The starting design was an antibody Fv directed at the OCT domain of the GTPase Obg from Corynebacterium melassecola. Every structure and binding effect described here was computed, not measured.

Target sequence: VVHRTKGQFQIKPDPEVQGGFIITGEKPERWILQTDFENDEAVGYLADRLSKLGIEDGLRKAGAHVGANVTIGGISFEWEP

Starting design: VH: QVQLQESGPGLVKPSETLSLTCTVSGFLVGDYAWHWVRQAPGKGLEWLGVIFLRGFHYYNTPFTSRLTISVDTSKNQFSLKLSSVTAADTAVYYCARSASKAIDHWGQGTLVTVSS VL: EIVLTQSPDFQSVTPKEKVTITCRASQSVGSYLHWYQQKPDQSPKLLIKHATTLDSGIPSRFSGSGSGTDFTLTINSLEAEDAATYYCQQSNDYPWTFGQGTKLEIK

This is the structural model for those sequences.
């Protein structure tokens, strides 16, 4: 575990992707599971919720570079601060 | 009415990278997702992965280390790169679109043969 | 990963008869089960989405039923043009998966 925020989520290096990270936690994983990724408004809402949860600060503290692959609940994206 | 068309080399040498482009008539934007699916000769359909407009993606487990799906909205294209190919990667490759989690449009498919 | 098992693998059928193809999921997929038709040397074509909804332009002789783990595709009066391979596919969970296919031939 590279970063932990009071049981909300954890960030650890991704063993499958160099320079990448995996985020776990009940909230972010559930939000991913519930999101209809074919609905642009829903995806925007997900992005806002992840930001408010503190994902960006957590990735920065974990040493993530721009473009780093980030995986939550099996869904991946490239991080941009 | 959207149409999808695959393009790229039909022959790839073992250990090299398979690279395909799907050109979409109309806009890539909207409430859709963009998929690659393949079918080895005489075999069933195998889902490779999906990319969404905002760059979120999911790659099928056997391919997570070799597969990259990318989108270029300025060209209305999305692409497939599969590295380190072997004969087992010989297949017809389809690009496809989904709406409401159902694949509703398929490209015509392009055969890619991996051979020396 | 959700495994979809179709039955039968192959069926030879007389025109105008009723055909039933089943698809069983290893765990519930709710209504996120879809059916595709693939004729020889052609791309797959969506027939039925969300278990029961006929896609636009699909003949009414096709119907789908089921939810959860057990699904059925029915062709009520088989036409010669229906000779094809049929696939079920789930989109409830990533990765998305297809059944192994059911090939229908005309006697």
């Amino acid at each position: 575990v590279v970063h932990r925020t009071k049981g909300q989520f954890q960030i650890k290096p991704d063993p499958e992707v160099q320079g990448g990270f995996i985020i776990t936690g009940e909230k972010p994983e559930r939000w991913i599971l519930q999101t209809d990724f074919e609905n642009d408004e829903a995806v925007g809402y997900l992005a806002d919720r992840l930001s408010k949860l503190g994902i960006e600060d957590g990735l920065r503290k974990a040493g993530a570079h721009v473009g780093a692959n980030v995986t939550i609940g099996g869904i991946s994206f490239e991080w941009e601060p | 009415q959207v149409q999808l068309q695959e393009s790229g080399p039909g022959l790839v040498k073992p250990s090299e990278t398979l690279s395909l482009t799907c050109t979409v008539s109309g806009f890539l934007v909207g409430d859709y997702a963009w998929h690659w699916v393949r079918q080895a000769p005489g075999k069933g359909l195998e889902w490779l992965g999906v990319i969404f407009l905002r760059g979120f993606h999911y790659y099928n487990t056997p391919f997570t280390s070799r597969l990259t799906i990318s989108v270029d909205t300025s060209k209305n294209q999305f692409s497939l790169k599969l590295s380190s190919v072997t004969a087992a990667d010989t297949a017809v490759y389809y690009c496809a679109r989904s709406a409401s989690k159902a694949i509703d449009h398929w490209g015509q498919g392009t055969l890619v043969t991996v051979s020396s | 990963e959700i495994v979809l098992t179709q039955s039968p693998d192959f069926q030879s059928v007389t025109p105008k008869e009723k055909v039933t193809i089943t698809c069983r999921a290893s765990q519930s997929v709710g209504s996120y089960l879809h059916w595709y038709q693939q004729k020889p040397d052609q791309s797959p074509k969506l027939l039925i989405k969300h278990a029961t909804t006929l896609d636009s332009g699909i003949p009414s002789r096709f119907s789908g039923s089921g939810s959860g783990t057990d699904f059925t595709l029915t062709i009520n009066s088989l036409e010669a043009e229906d000779a094809a391979t049929y696939y079920c596919q789930q989109s409830n969970d990533y990765p998305w998966t297809f059944g192994q296919g059911t090939k229908l031939e005309i006697k």

HC and LC mark the binder's heavy and light chains, each numbered sequentially and not by an antibody scheme.

The heavy chain made most of the interface. In CDR-H2, HC F56 lay against a hydrophobic patch of target F37, V43, L46, I75 and F77, flanked by HC F52 and HC Y58. HC R54 formed a salt bridge with target D40, and HC H57 paired with the backbone of target S76. Target E38, in a loop, rested against HC A33 and hydrogen-bonded to HC S98, S100 and K101 of CDR-H3. HC D31 reached the backbone of target D40, and LC Y94 leaned on target I75.

Each round was built on, and compared with, the best design so far, called the template.

## Round 1: HC F52D

HC F52D came out far behind the starting design in the prediction. The phenylalanine had rested against target F37, and with aspartate the binder could not be placed reliably. Putting a small, charged group beside that aromatic ring probably sacrificed hydrophobic contact and added a cost for shedding water.

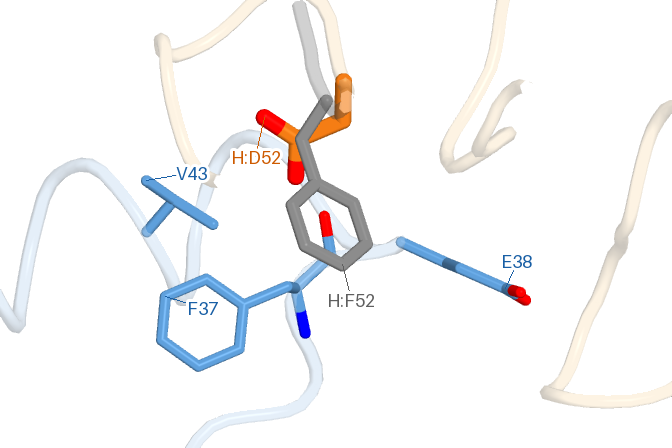
HC F52D laid onto the earlier design's pose, with the old side chain in gray, the new one in orange and target F37, E38 and V43 in blue. Each close-up shows one of several predicted models, with close polar atoms joined by dashes; only those that persist from model to model count as bonds in the text.

## Round 2: HC H57E

The substitution HC H57E was predicted to diminish binding severely. Histidine had lain along target S76, backbone bonded to backbone, whereas the glutamate variant had no dependable pose. Glutamate can make the same backbone bond, so its side chain was the likely problem, perhaps through repulsion from nearby target E78.

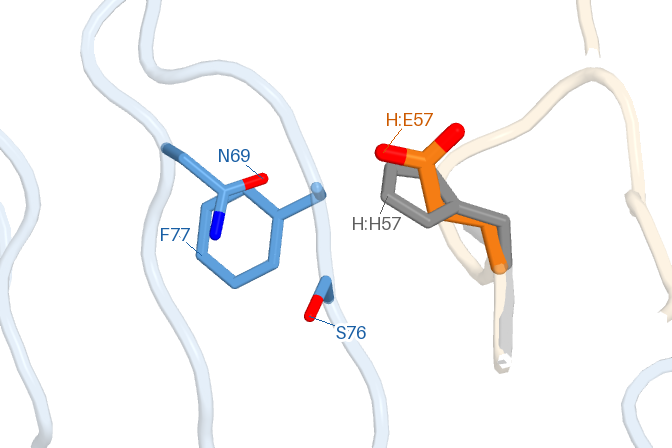
HC H57E laid onto the earlier design's pose, beside target N69, S76 and F77.

## Round 3: HC S100R

HC S100R left predicted binding about the same, and the template kept serine. Both residues hydrogen-bonded to target E38 through their backbone. Although arginine might seem a natural partner for glutamate, no salt bridge appeared.

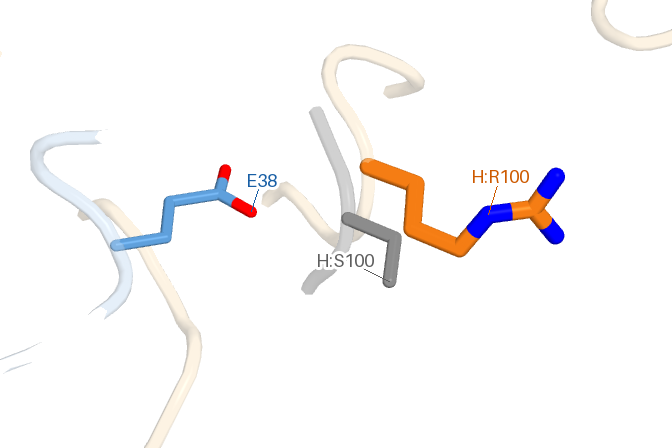
HC S100R with target E38.

## Round 4: HC H57W

HC H57W came out ahead in the prediction and became the template. Tryptophan preserved the backbone bond and packing with target S76, and also spread over target N69, F77 and E78. These residues lie in strands, whose surface can suit a broad, flat ring, so the gain plausibly came from covering more of it.

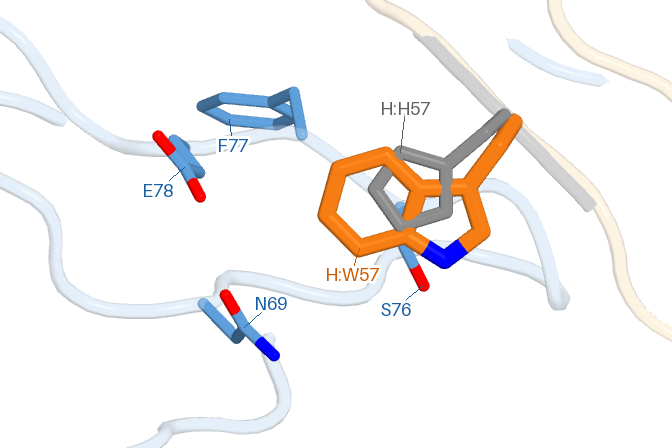
HC H57W with target N69, S76, F77 and E78.

## Round 5: HC K101V

A large loss of binding was predicted for HC K101V. The lysine's backbone had hydrogen-bonded to target E38, but valine only grazed that residue, and the binder shifted on the target. Valine branches close to the main chain and may have distorted CDR-H3. Losing a positive charge near an acidic loop could also have contributed.

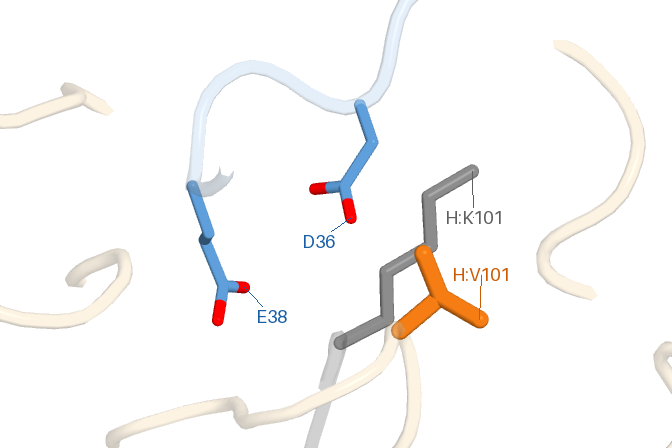
HC K101V with target D36 and E38.

## Round 6: HC D31S

With HC D31S the prediction was essentially unchanged, and the substitution was not kept. The starting hydrogen bond from this CDR-H1 position was no longer steady in the template, and serine made no lasting contact either. Elsewhere, HC F56 regained a contact with target L46 that the template lacked, without evident benefit.

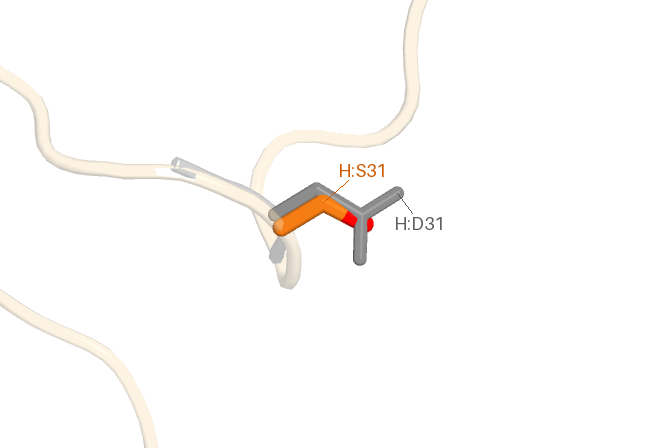
HC D31S, with no target residue near enough to draw.

## Round 7: HC G55L

HC G55L fell far behind the template in the prediction. Glycine had only brushed target S76 and F77, yet with leucine no trustworthy pose emerged. Glycine fits tight spaces and allows backbone angles that other residues resist, so leucine may have crowded the interface or bent CDR-H2 out of shape.

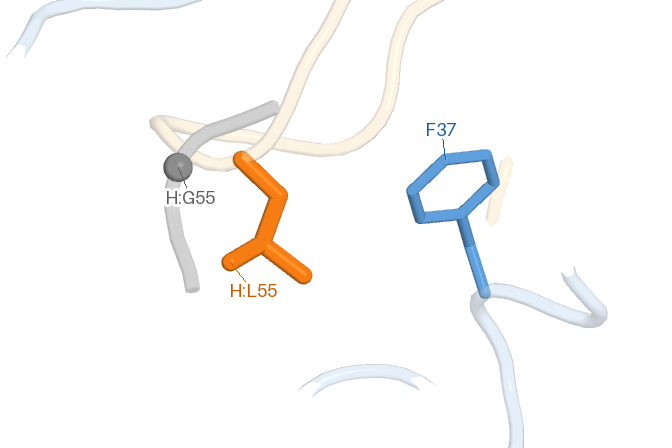
HC G55L with target F37.

## Round 8: HC F56V

HC F56V was predicted to diminish binding greatly. In the template, the ring spanned target F37, V43, I75 and F77, while valine reached only F37. New packing of HC F52 against target E38 and HC R54 against target D40 did not compensate. Valine is hydrophobic, but was apparently too short to cover this patch.

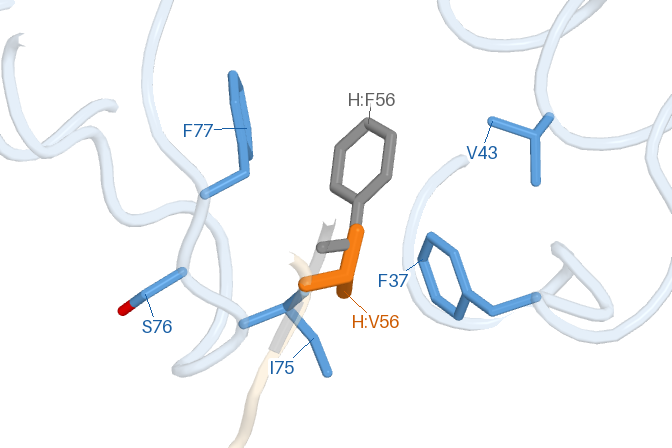
HC F56V with target F37, V43, I75, S76 and F77.

## Round 9: HC F56H

HC F56H came out far behind in the prediction. Where phenylalanine had covered the hydrophobic patch, histidine left the binder without a reliable placement. Its ring is aromatic but smaller and much more polar. Together with the valine result, this suggested that the site needed both bulk and a nonpolar surface.

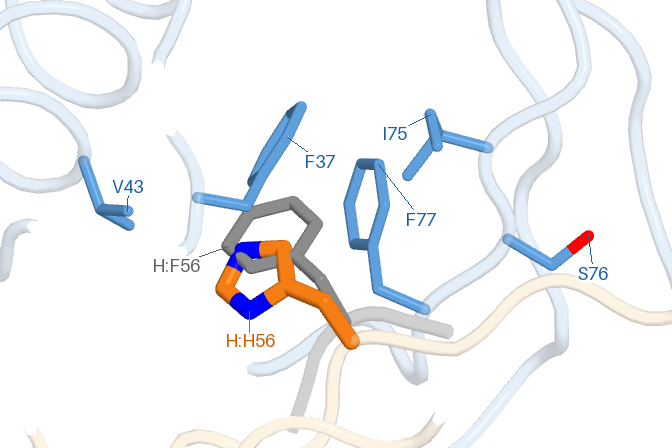
HC F56H with target F37, V43, I75, S76 and F77.

## Round 10: HC I103L

HC I103L, in CDR-H3, was predicted to boost binding and was carried forward. Neither isomer touched the target consistently, and the only contact change was that HC A33 lost its packing against target E38. The contacts therefore did not explain the gain, although an effect on the loop's internal packing was possible.

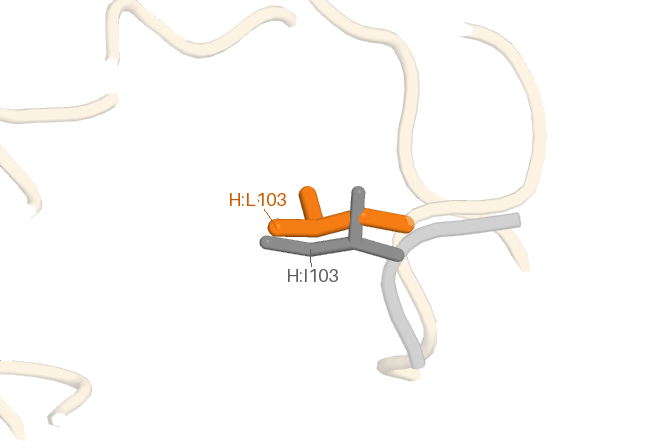
HC I103L, with no target residue close enough to show.

## Round 11: HC W34N/LC Y94L

The pair HC W34N/LC Y94L came out ahead in the prediction, and both substitutions entered the template. HC position 34, in CDR-H1, had no stable target contact before or after. In CDR-L3, LC Y94 had by now lost its steady contact with target I75, and leucine touched that residue only lightly. HC A33 also settled back against target E38. These small changes offered no clear explanation, and neither substitution could be credited alone.

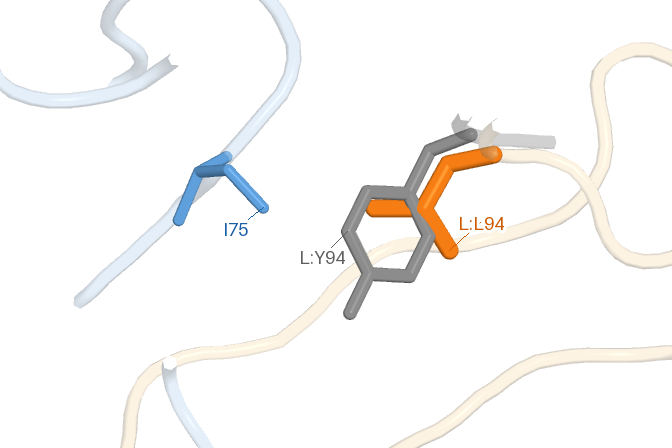
LC Y94L with target I75.

## Round 12: HC S100N

HC S100N finished about level with the template in the prediction and was set aside. Asparagine kept the backbone hydrogen bond to target E38 and added nothing, consistent with a side chain that played little part in the interface.

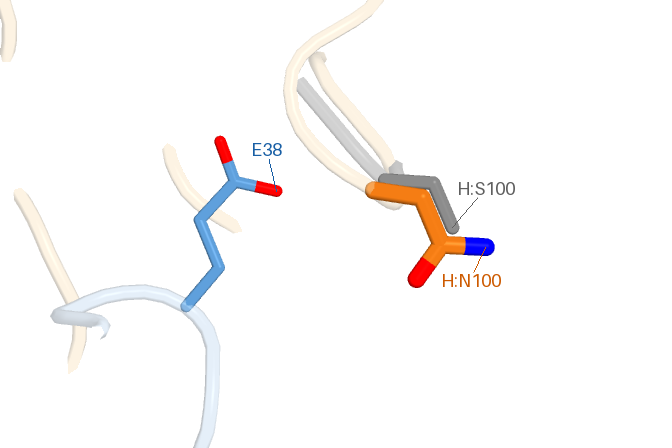
HC S100N with target E38.

## Round 13: HC A33V/LC L94Q

Together, HC A33V/LC L94Q were predicted to diminish binding, so the template stood. Valine lay against target E38 as alanine had, glutamine lost leucine's light touch on target I75, and HC R54 gained contact with target G44. Valine may have crowded the target loop, or polar glutamine may have suited the isoleucine poorly, but this round could not separate the two.

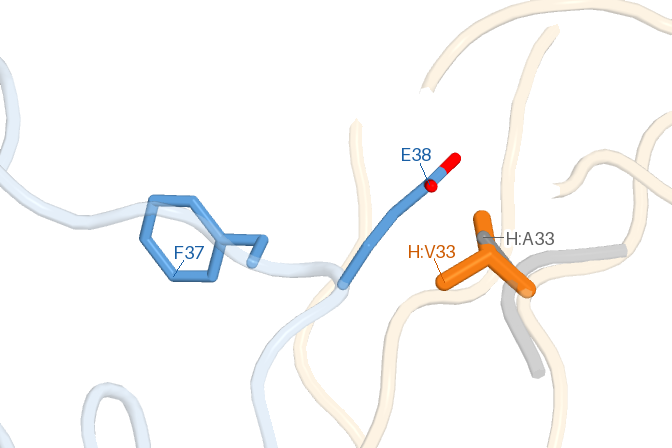
HC A33V with target F37 and E38.

## Round 14: HC S100K

Predicted binding hardly moved with HC S100K, and serine stayed. The backbone bond to target E38 persisted, and lysine, like arginine before it, found no partner for its charge on the target.

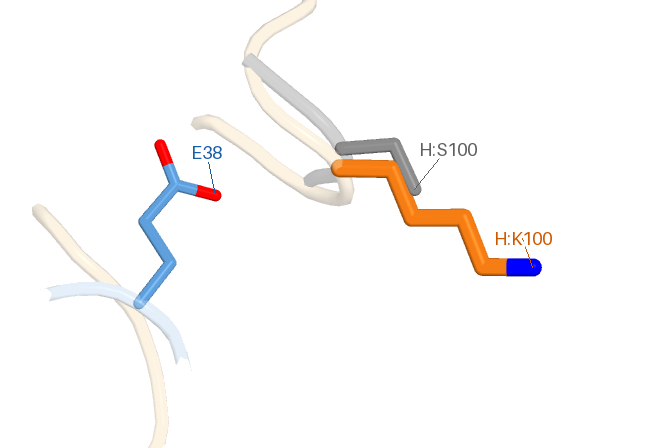
HC S100K with target E38.

## Round 15: HC F52L/L103I

HC F52L/L103I roughly tied with the template in the prediction, and neither substitution was adopted. Leucine at HC position 52 still rested against target F37, and neighboring HC L53 gained a main-chain hydrogen bond with that residue's backbone. HC position 103 still had no steady target contact. Because this round undid the favorable substitution of round 10, opposing effects may have cancelled. Leucine at least appeared far better tolerated than aspartate beside target F37.

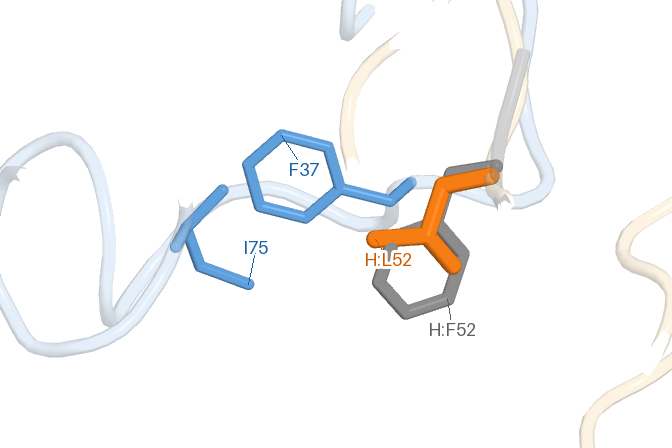
HC F52L with target F37 and I75.

## Round 16: HC Y58F

HC Y58F made no appreciable difference to predicted binding, and tyrosine was retained. Either ring lay against target G74 and I75, which suggested that the ring supplied the contact and the hydroxyl contributed little.

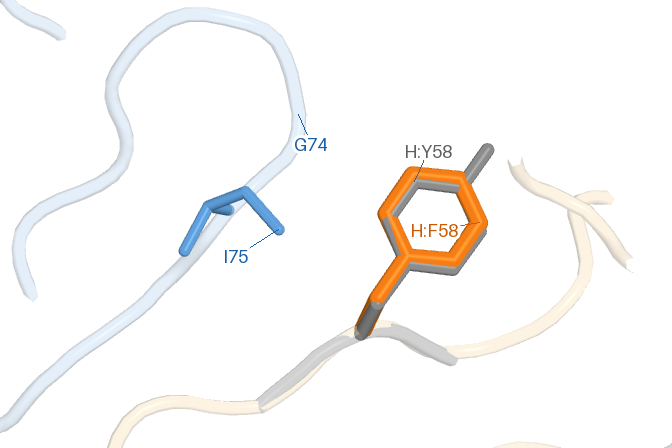
HC Y58F with target G74 and I75.

## Round 17: HC S100T

The prediction for HC S100T was about even with the template, which stayed as it was. Threonine made the same backbone bond to target E38 as serine, so even a branched side chain seemed to fit here.

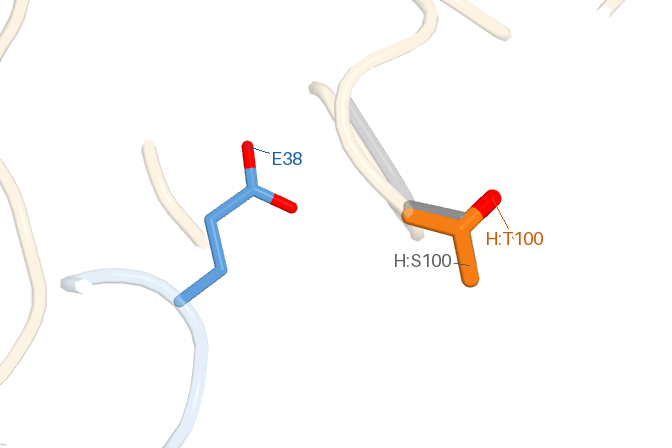
HC S100T with target E38.

## Round 18: HC K101R

HC K101R was predicted to diminish binding sharply and was not kept. The backbone bond to target E38 disappeared, arginine found no lasting contact, and the binder moved to a different pose. Since arginine retains the positive charge, charge alone could not account for the preference for lysine. Its slender, flexible chain may have fitted CDR-H3 in a way that neither valine nor arginine could.

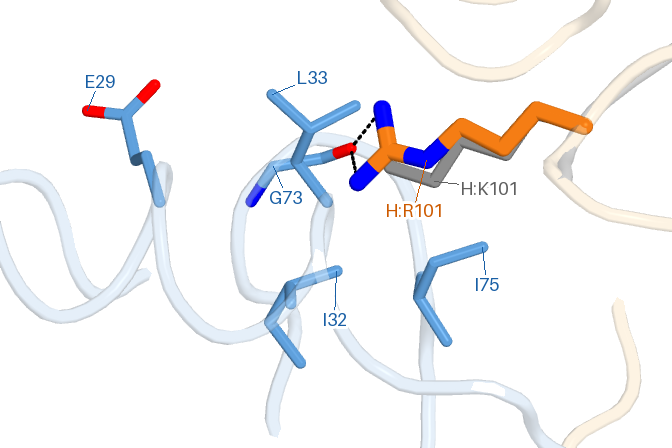
HC K101R, with the old binder laid onto the new pose, near target E29, I32, L33, G73 and I75.

## The best design

The template from round 11 was the best overall, carrying HC W34N/H57W/I103L and LC Y94L. It came out far ahead of the starting design in the prediction, and its interface was modelled with confidence.

Final design: VH: QVQLQESGPGLVKPSETLSLTCTVSGFLVGDYANHWVRQAPGKGLEWLGVIFLRGFWYYNTPFTSRLTISVDTSKNQFSLKLSSVTAADTAVYYCARSASKALDHWGQGTLVTVSS VL: EIVLTQSPDFQSVTPKEKVTITCRASQSVGSYLHWYQQKPDQSPKLLIKHATTLDSGIPSRFSGSGSGTDFTLTINSLEAEDAATYYCQQSNDLPWTFGQGTKLEIK

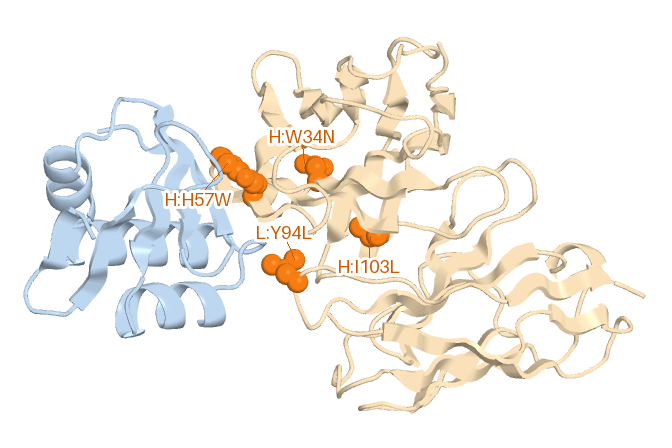
The whole final complex, with the target in pale blue, the binder in pale orange and the side chains that differ from the start as orange spheres.

## What this target wants from a binder

The predictions favored a CDR-H2 that covered the target's hydrophobic patch and adjoining strand surface. That meant a large nonpolar ring at HC F56, a broad ring at HC W57 with its backbone paired to target S76, a hydrophobic residue at HC position 52 against target F37, and tyrosine or phenylalanine at HC position 58. In the final model, HC L53 also lay along target E38, N39 and D40, and HC R54 kept its salt bridge to D40, though neither was varied.

The other anchor was target E38, held by HC A33, HC S98 and the backbones of HC S100 and K101. The predictions favored lysine at HC position 101 but were indifferent among the side chains tried at 100, so a backbone contact did not by itself make a position free to vary. Away from the main contacts, they preferred HC L103 and the pairing of HC N34 with LC L94, for reasons that remained unclear.

The changes to avoid, according to the predictions, were acidic residues at HC positions 52 and 57, a smaller or more polar replacement for HC F56, bulk in place of HC G55, valine or arginine in place of HC K101, and the combination HC A33V/LC L94Q.